Researcher: This site mixes exposed strand backbone, nonpolar patches and charges of both signs, so a binder has to satisfy hydrogen bonds, shape and electrostatics together. The target is an ImmA/IrrE family metallo-endopeptidase from Bifidobacterium, possibly just one domain of it.

Target sequence: MTYGQMRGYAASLGVDVCSDNLPDDKQGMYVRSLNLIVIERDTTYRVKRCALAHELVHWEYRDAMCGGVAGMKGERRARLLAASLLVSSAEYAGAEELYDGERLCMASELDVTVQVLDDYRELVLPRFMVV

Starting minibinder, our initial baseline: QLDISFYGPSPEPVPVPTQKALTYRAAQKVVRQRRRRASLSPEEVQRAAEELSDDDEDALAELEPLNPADEAEVERMYQIVFGPYDAQQ

Computed backbone of the complex, before any changes:
């Protein structure tokens, strides 16, 4: 699913999406009271794709800014679920076989950021290995 | 008060005045997007959203040149978007 397709999907869910300049190195913003996602304007479509997936998870859970442990849990959940949405286990295995686990090549092959790939490795893979 | 979450590599917090300014710009975009979509079918809304570029979005929004650091204006716009909505009670 491309970034454009994901914008269309979001519209079908009834969440508004727009772009703007966000502060620092923020790539996405979810404003719960406006039912709105804002994506950083001046970045690649790969980064936009990953950011929108992340904010859609916040939208699904109606997450709000809250400090401390609750905020950290919501963010960890969003990273877990966004990585799961963007990367299938079959795609990951294929990319790993092709590039011998090289992070930059795998992230490029999977069309995700290195951070999403790292999130997949840290948060998603262990859930498949617990047997 | 503010219902905003941010995503990005850095965990640094965003200052509250900056959050209010972003909310003001976001509120303007919400109003304009909802107006433009009011006459469209669900399929037309989805297709339009898929095809909309950042440059096209900016042209459609035509944001007013208000000072985002003007806390009175930010609060006024915030009340316009949220003030009449009672469904959260």
């Amino acid at each position: 699913m491309t970034y454009g397709q994901m914008r269309g999907y979001a519209a079908s869910l009834g969440v508004d999406v727009c772009s703007d300049n966000l502060p620092d190195d923020k790539q996405g913003m979810y404003v719960r009271s406006l039912n709105l996602i804002v994506i950083e304007r001046d970045t690649t479509y790969r980064v936009k794709r990953c950011a929108l997936a992340h904010e859609l998870v916040h939208w699904e859970y109606r997450d709000a800014m809250c400090g401390g442990v609750a905020g950290m849990k919501g963010e960890r959940r969003a990273r877990l679920l966004a990585a799961s949405l963007l990367v299938s286990s079959a795609e990951y295995a294929g990319a790993e076989e092709l590039y011998d686990g090289e992070r930059l090549c795998m992230a490029s092959e999977l069309d995700v950021t290195v951070q999403v790939l790292d999130d997949y490795r840290e948060l998603v893979l262990p859930r498949f290995m617990v047997v | 008060q503010l219902d905003i979450s941010f995503y990005g590599p850095s965990p640094e917090p965003v200052p509250v005045p900056t959050q209010k300014a972003l909310t003001y710009r976001a509120a303007q975009k919400v109003v304009r997007q909802r107006r433009r979509r009011a006459s469209l079918s669900p399929e037309e809304v989805q297709r339009a959203a898929e095809e909309l570029s950042d440059d096209d979005e900016d042209a459609l929004a035509e944001l007013e040149p208000l000072n985002p650091a003007d806390e009175a204006e930010v609060e006024r716009m915030y009340q316009i978007v949220f003030g009449p909505y009672d469904a959260q009670q």

Modeller: Every structure and binding effect here is computed with a model of the interface, not measured. At the start, binder residues 4 to 7 form a strand paired with the target's strand at Q27 to V31. The binder's first helix brings basic residues to target D16 and D20, and its third brings acidic residues to target R7, R41 and K48.

Researcher: What does the mutation A27S do? This alanine in the binder's first helix has no steady contact with the target.

Modeller: Predicted affinity is far lower, and the model cannot place the binder with confidence. The contacts don't explain this, though serine favors helices less than alanine does.

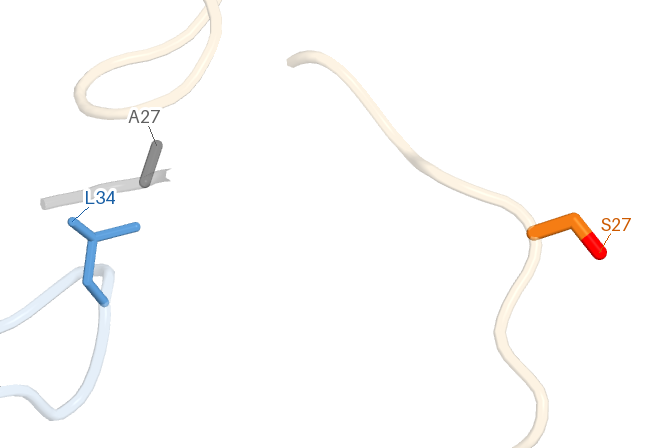
A27S laid onto the baseline pose near target L34, with the old side chain gray, the new one orange and target residues blue. The close-ups each come from a single predicted structure, whose polar contacts are dashed; the text follows the consensus of the predictions, so the two can differ.

Researcher: And I4Q? The strand isoleucine rests on target M29 and V31, and its backbone hydrogen-bonds to target M65.

Modeller: That is a large predicted loss, with no reliable pose. A polar amide probably suits this nonpolar patch poorly, and glutamine also lacks the beta-branching that favors strands.

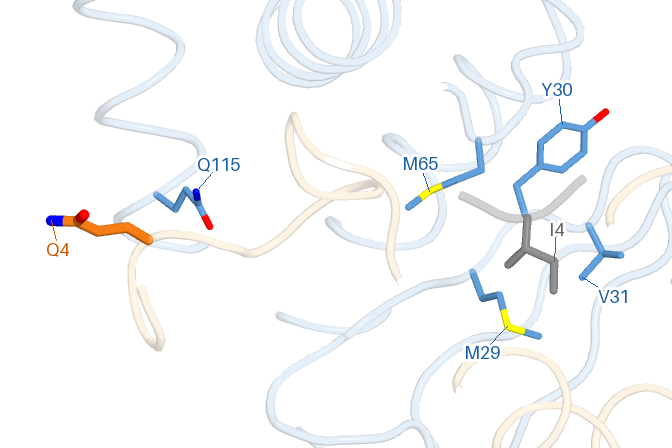
I4Q overlaid on the baseline pose, with target M29, V31 and M65.

Researcher: What about P9G, in the loop after the strand, where the proline leans on target D25?

Modeller: It is predicted to strengthen binding and becomes the baseline. G9 makes a backbone hydrogen bond with target D25, binder G8 gains one to target K26, and binder E12 no longer sits near the like charge of target D24. Glycine has the backbone NH that proline lacks, and its flexibility probably lets the loop settle against the target.

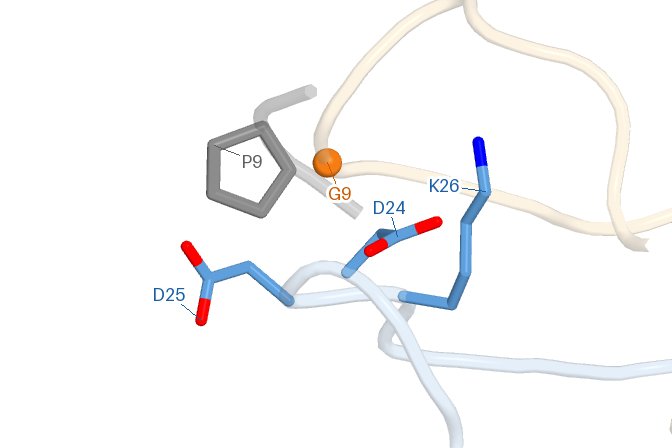
P9G by target D24, D25 and K26, with the old binder laid onto the new pose.

Researcher: Suppose I4V, G9R, V30T and R37Q come together. I4 touches target M29 and V31, G9 bonds to target D25, V30 lies against target D16, and R37 has no steady partner.

Modeller: The set is predicted to be very damaging, leaving the binder's position uncertain. Arginine may restrict the loop where glycine frees it, but no single mutation can be blamed.

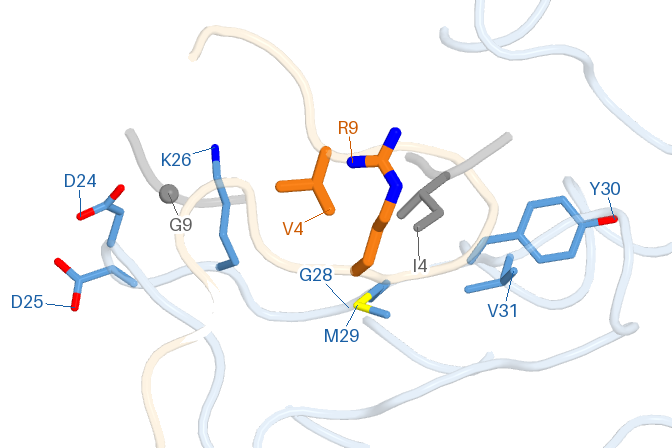
I4V and G9R on the baseline pose, with target D24 to K26 and G28 to V31.

Researcher: How about A49R, E50R, D55Y and E57Q? A49 grazes target R7, G8 and A11, and E50 touches target G4 and Q5. D55 forms a salt bridge with target R41, while E57 pairs with target R7 and contacts C18 and S19.

Modeller: Predicted affinity drops sharply, and no dependable complex emerges. Together they remove acids and add arginines facing a basic region, so an electrostatic mismatch is plausible.

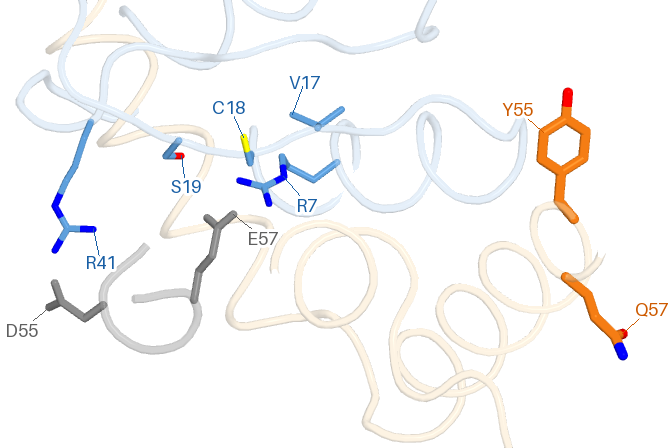
D55Y and E57Q overlaid on the baseline pose, near target R7, S19 and R41.

Researcher: What happens with Y7Q? The tyrosine's backbone pairs with target Q27 and G28, and the residue also nestles against target A51 and H54.

Modeller: It is predicted to weaken binding greatly, and the pose becomes uncertain. Glutamine can offer the same backbone bonds, so the likely cost is the missing ring, whose broad face covers that surface.

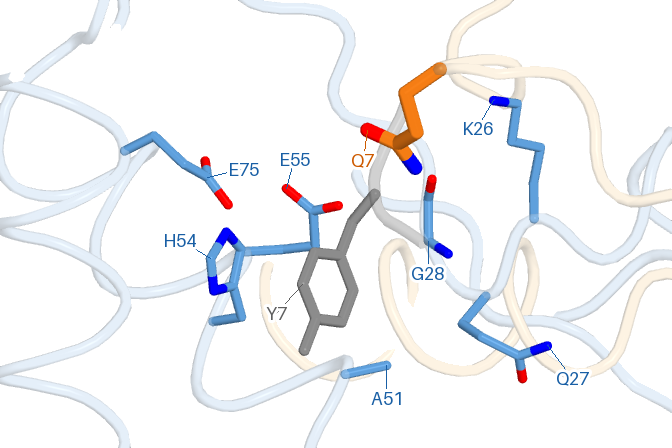
Y7Q on the baseline pose, among target Q27, G28, A51 and H54.

Researcher: And P11V, at a loop proline that only brushes target K26?

Modeller: Predicted affinity is lower. Valine brushes the same lysine, so the contacts offer no explanation. Proline's rigidity may help shape the loop.

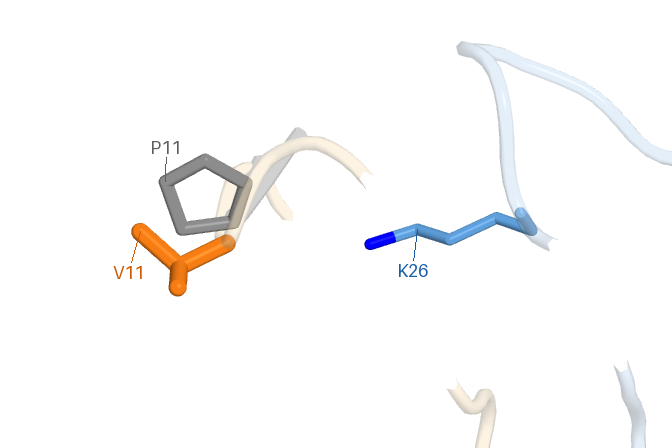
P11V beside target K26.

Researcher: Consider I4M, Y7L, E50Y and E57L. I4 sits on target M29 and V31, Y7 reaches target A51 and H54, E50 meets target G4 and Q5, and E57 bridges to target R7.

Modeller: They give a heavy predicted loss and no trustworthy pose. Losing the ring at binder position 7 would fit the Y7Q result, but a salt bridge goes too, and the effects cannot be separated.

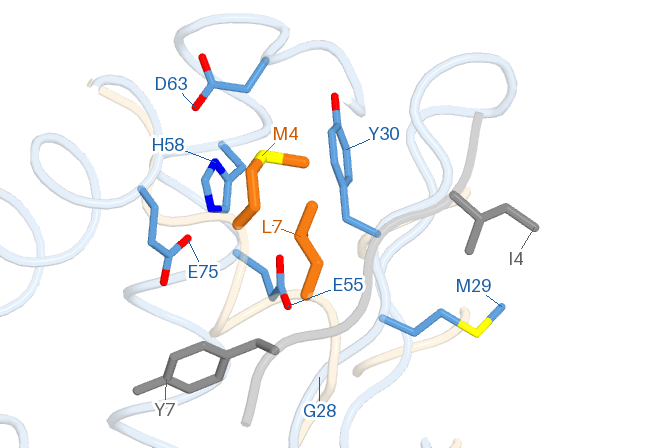
Y7L and I4M laid onto the baseline pose, near target G28, M29, Y30 and H58.

Researcher: What of D3E, V30I, A49I and E57M? D3 holds target R32 through its backbone and a salt bridge, and bonds to target S33. V30 touches target D16, A49 skims the target's first helix, and E57 pairs with target R7.

Modeller: Predicted binding is much weaker, and the model is unsure where the binder sits. The larger side chains could crowd the interface, and methionine cannot form a salt bridge, but this design isolates neither cause.

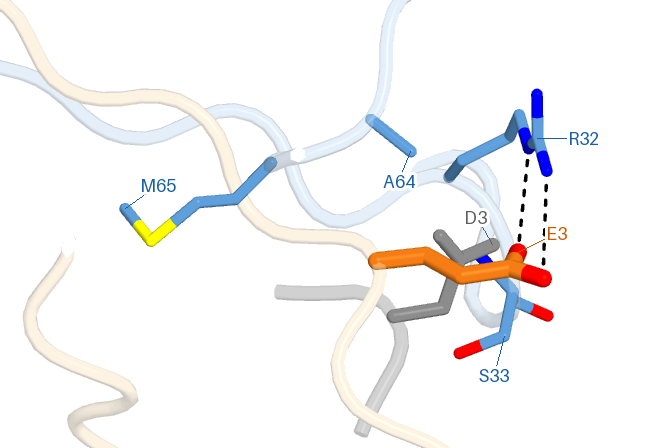
D3E with target R32, S33, A64 and M65.

Researcher: Take S10L, A26F, R34Y and E50D. S10 makes backbone bonds to target D24 and K26, A26 touches target L36, R34 pairs with target D16, and E50 lies on target G4 and Q5.

Modeller: This combination is predicted to be severely damaging, with no credible placement. Phenylalanine may not fit where alanine does, and tyrosine gives up an ion pair. Either could contribute.

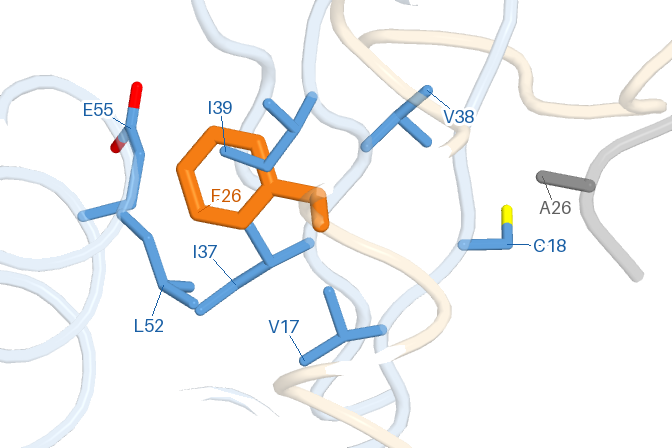
A26F superimposed on the baseline pose, with target V17, C18 and V38 among the residues drawn.

Researcher: What does E57M do alone? The glutamate bridges to target R7, touches C18 and hydrogen-bonds to the backbone of S19.

Modeller: By itself it brings a large predicted loss and an unresolved pose. Methionine has similar reach but no carboxylate, which suggests that charge and hydrogen bonding matter here. That fits the earlier designs with glutamine or leucine at this position.

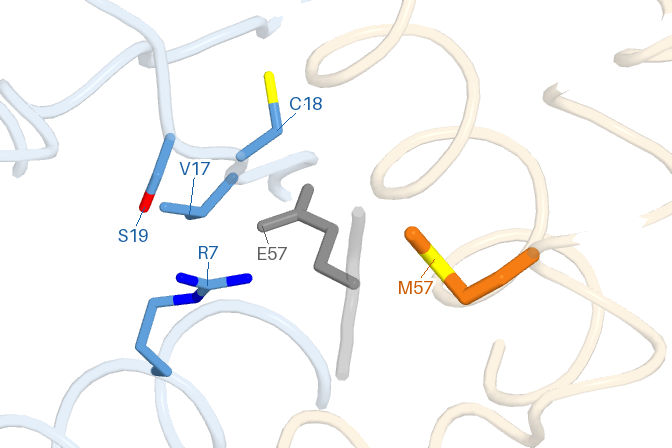
E57M on the baseline pose, facing target R7, V17, C18 and S19.

Researcher: And I4V alone, trimming the side chain that lies on target M29 and V31?

Modeller: It is predicted to be tolerated, with affinity about unchanged, and the baseline keeps isoleucine. Valine touches the same residues, although binder D54 loses its salt bridge to target K48. Unlike glutamine, valine is nonpolar and beta-branched, which probably suffices. The loss in the earlier set containing I4V therefore likely involves the other mutations.

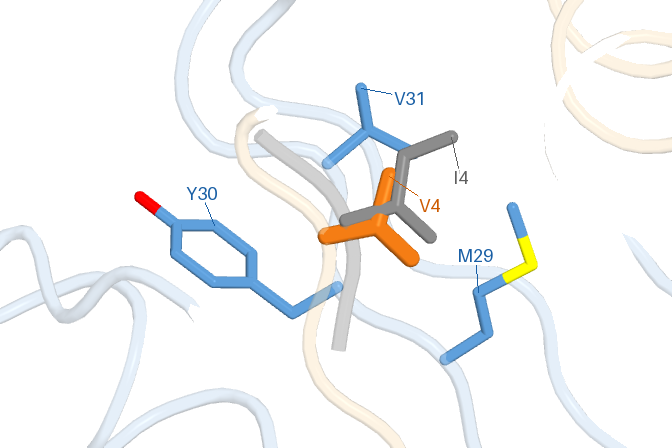
I4V against target M29, Y30 and V31.

Researcher: How does D58E fare? This aspartate in the third helix forms a salt bridge with target R41.

Modeller: It is predicted to weaken binding. E58 has no steady partner, and binder D54 loses target K48. Contacts also shift along the binder's first helix, which gains target L34 and D16 but loses target L22 and L36. The charge is unchanged, so side-chain length seems to matter.

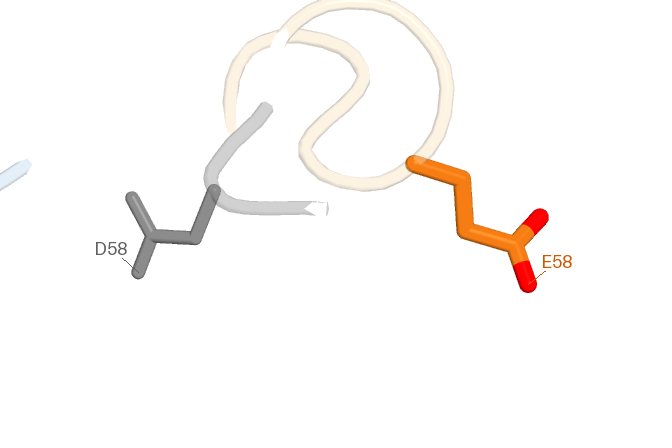
D58E with the old binder laid onto the new pose and no target residue close enough to draw.

Researcher: What about L22V? The binder's leucine, in its first helix, touches the target's own L22, P23 and M29.

Modeller: Predicted affinity is higher, so this mutation joins P9G in the baseline. Valine keeps only target M29, while binder F6 and T18 now reach target P23. The smaller side chain may let its neighbors close in. There are costs, including the G9 bond to target D25 and the A26 contact with target L36.

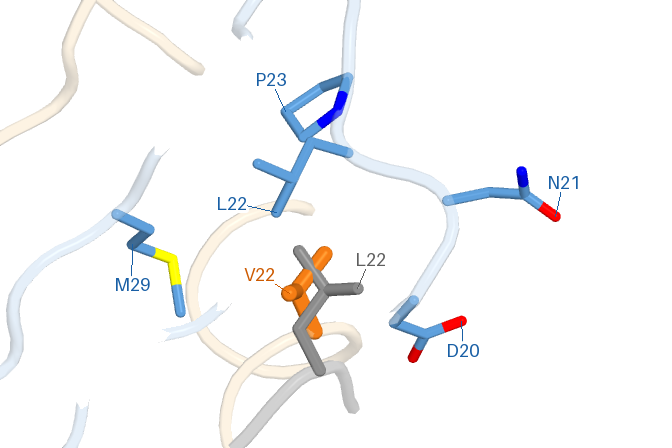
L22V near target L22, P23 and M29.

Researcher: And F6Y, where the strand phenylalanine lies against target P23, K26 and M29?

Modeller: The predicted loss is large, and the binder has no well-defined position. Tyrosine adds only a hydroxyl, so I infer that this largely nonpolar niche lacks either room or a hydrogen-bond partner for it.

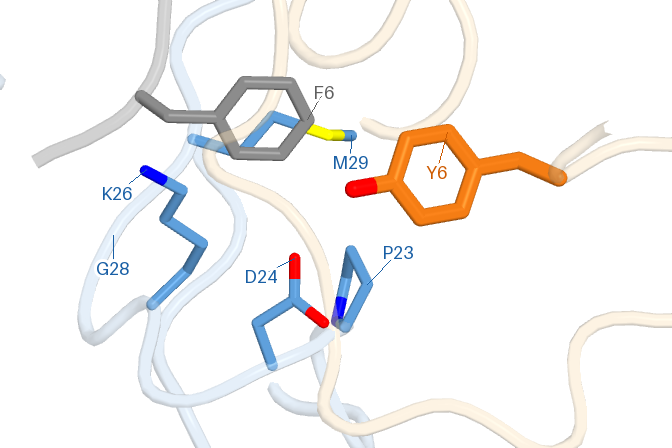
F6Y overlaid on the baseline pose, with target P23, K26 and M29.

Researcher: What does D54A do? In this baseline the aspartate hydrogen-bonds to target Y3 and pairs with target R7, lying against both.

Modeller: Predicted affinity falls steeply, without a reliable pose. Alanine can make neither polar interaction, which again suggests that this face of the target favors carboxylates.

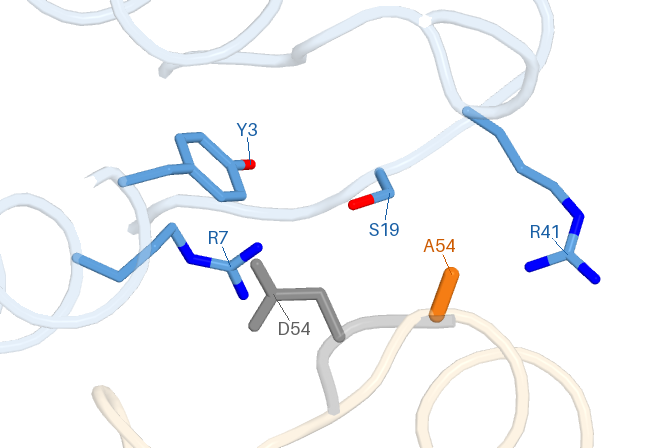
D54A with target Y3, R7, S19 and R41.

Researcher: How about S53I? This loop serine, just before the third helix, makes only glancing contact with target Y45.

Modeller: It is predicted to be highly damaging, and the pose is in doubt. So faint a contact doesn't account for that. Serine often caps the start of a helix, and isoleucine cannot, so the cause may lie within the binder.

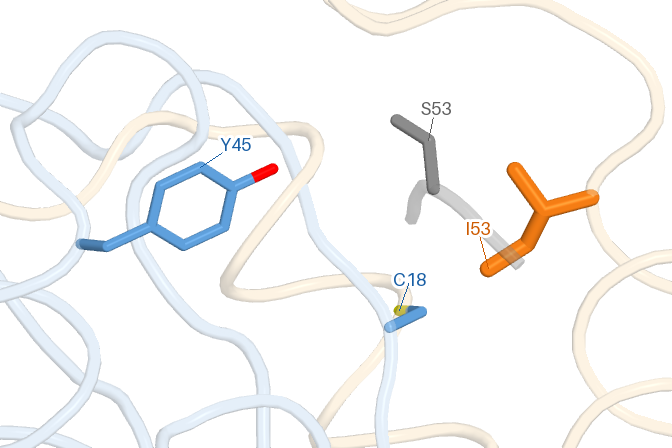
S53I on the baseline pose, near target C18 and Y45.

Researcher: Consider K29I, R34Q, E50Q and E62S. K29 pairs with target D20 and contacts C18 and S19, R34 pairs with target D16, and E50 touches target G4 and Q5. E62 pairs with target R41, though it and K29 each also lie near a like charge.

Modeller: They are predicted to weaken binding drastically, and the model settles on no clear complex. The lost salt bridges probably outweigh any relief from repulsion, though individual shares are unknown.

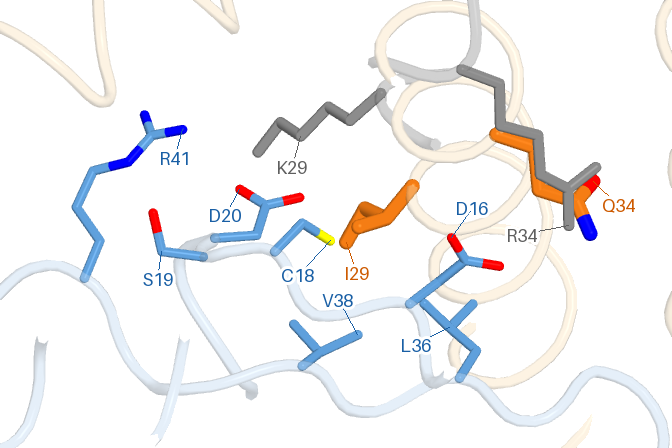
K29I and R34Q laid onto the baseline pose, near target D16, C18, S19 and D20.

Researcher: And S10P, E12G, P17E and Q33K? The S10 backbone bonds to target K26, which E12 just grazes. P17 has no steady partner, and Q33 hydrogen-bonds to the backbone of target V17.

Modeller: This is a predicted gain, and all four enter the baseline. P10 and K33 preserve those bonds, though K33 sits near the like charge of target R7. G12 still grazes target K26, and E17 has no steady contact. Binder G9 regains its bond to target D25, and binder R37 is no longer near target R7. A better-shaped loop or steadier helix could be responsible, but no mutation can be credited alone.

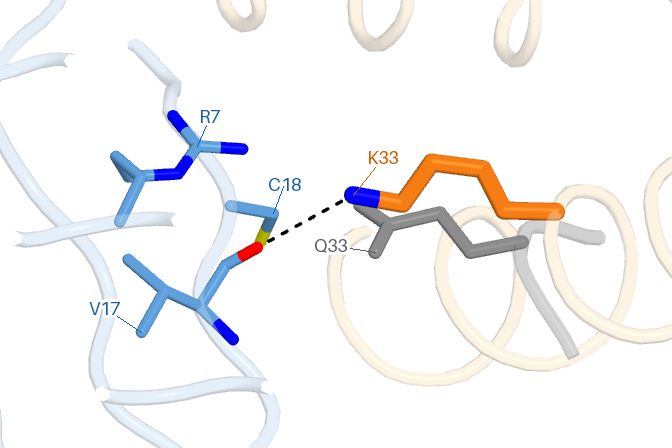
Q33K beside target R7, V17 and C18.

Researcher: Which design is best overall?

Modeller: The one carrying P9G, S10P, E12G, P17E, L22V and Q33K. Its predicted affinity is far higher than the starting design's, and its modelled interface is confident.

Final sequence: QLDISFYGGPPGPVPVETQKAVTYRAAQKVVRKRRRRASLSPEEVQRAAEELSDDDEDALAELEPLNPADEAEVERMYQIVFGPYDAQQ

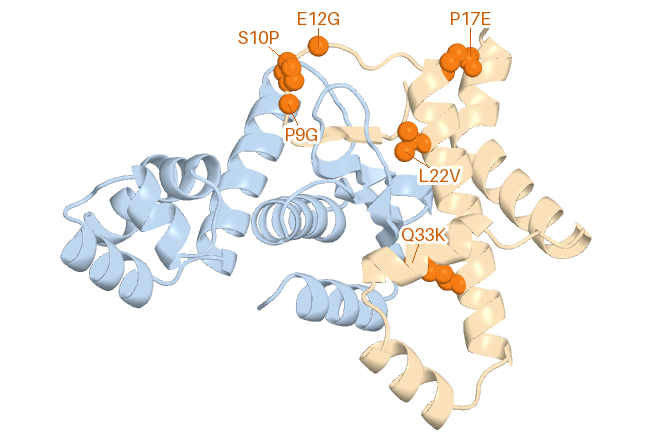
The final complex, with the target pale blue, the binder pale orange and side chains that differ from the start as orange spheres.

Researcher: So what does this target want from a binder?

Modeller: The predictions favor a paired strand with a nonpolar, beta-branched residue at binder position 4, phenylalanine at 6 and tyrosine's ring at 7. The following loop does well with glycine at 9 and proline at 11, presenting backbone to target D25 and K26. At binder position 22, valine is preferred to leucine against target M29.

They also favor complementary charges. Binder D3, R25, K29 and R34 pair with target R32, D20 and D16, though none is tested alone. The acids of the third helix, including D54, E57 and D58, look worth keeping, but their exact partners are uncertain: in the final model, binder D55 and D58 engage target R7 and S19, and E57 makes no steady contact.

The predictions argue against adding polar groups at binder positions 4 and 6, neutralizing D54 or E57, and lengthening D58. They also warn against assuming that residues with little target contact, such as binder A27 and S53, are free to change.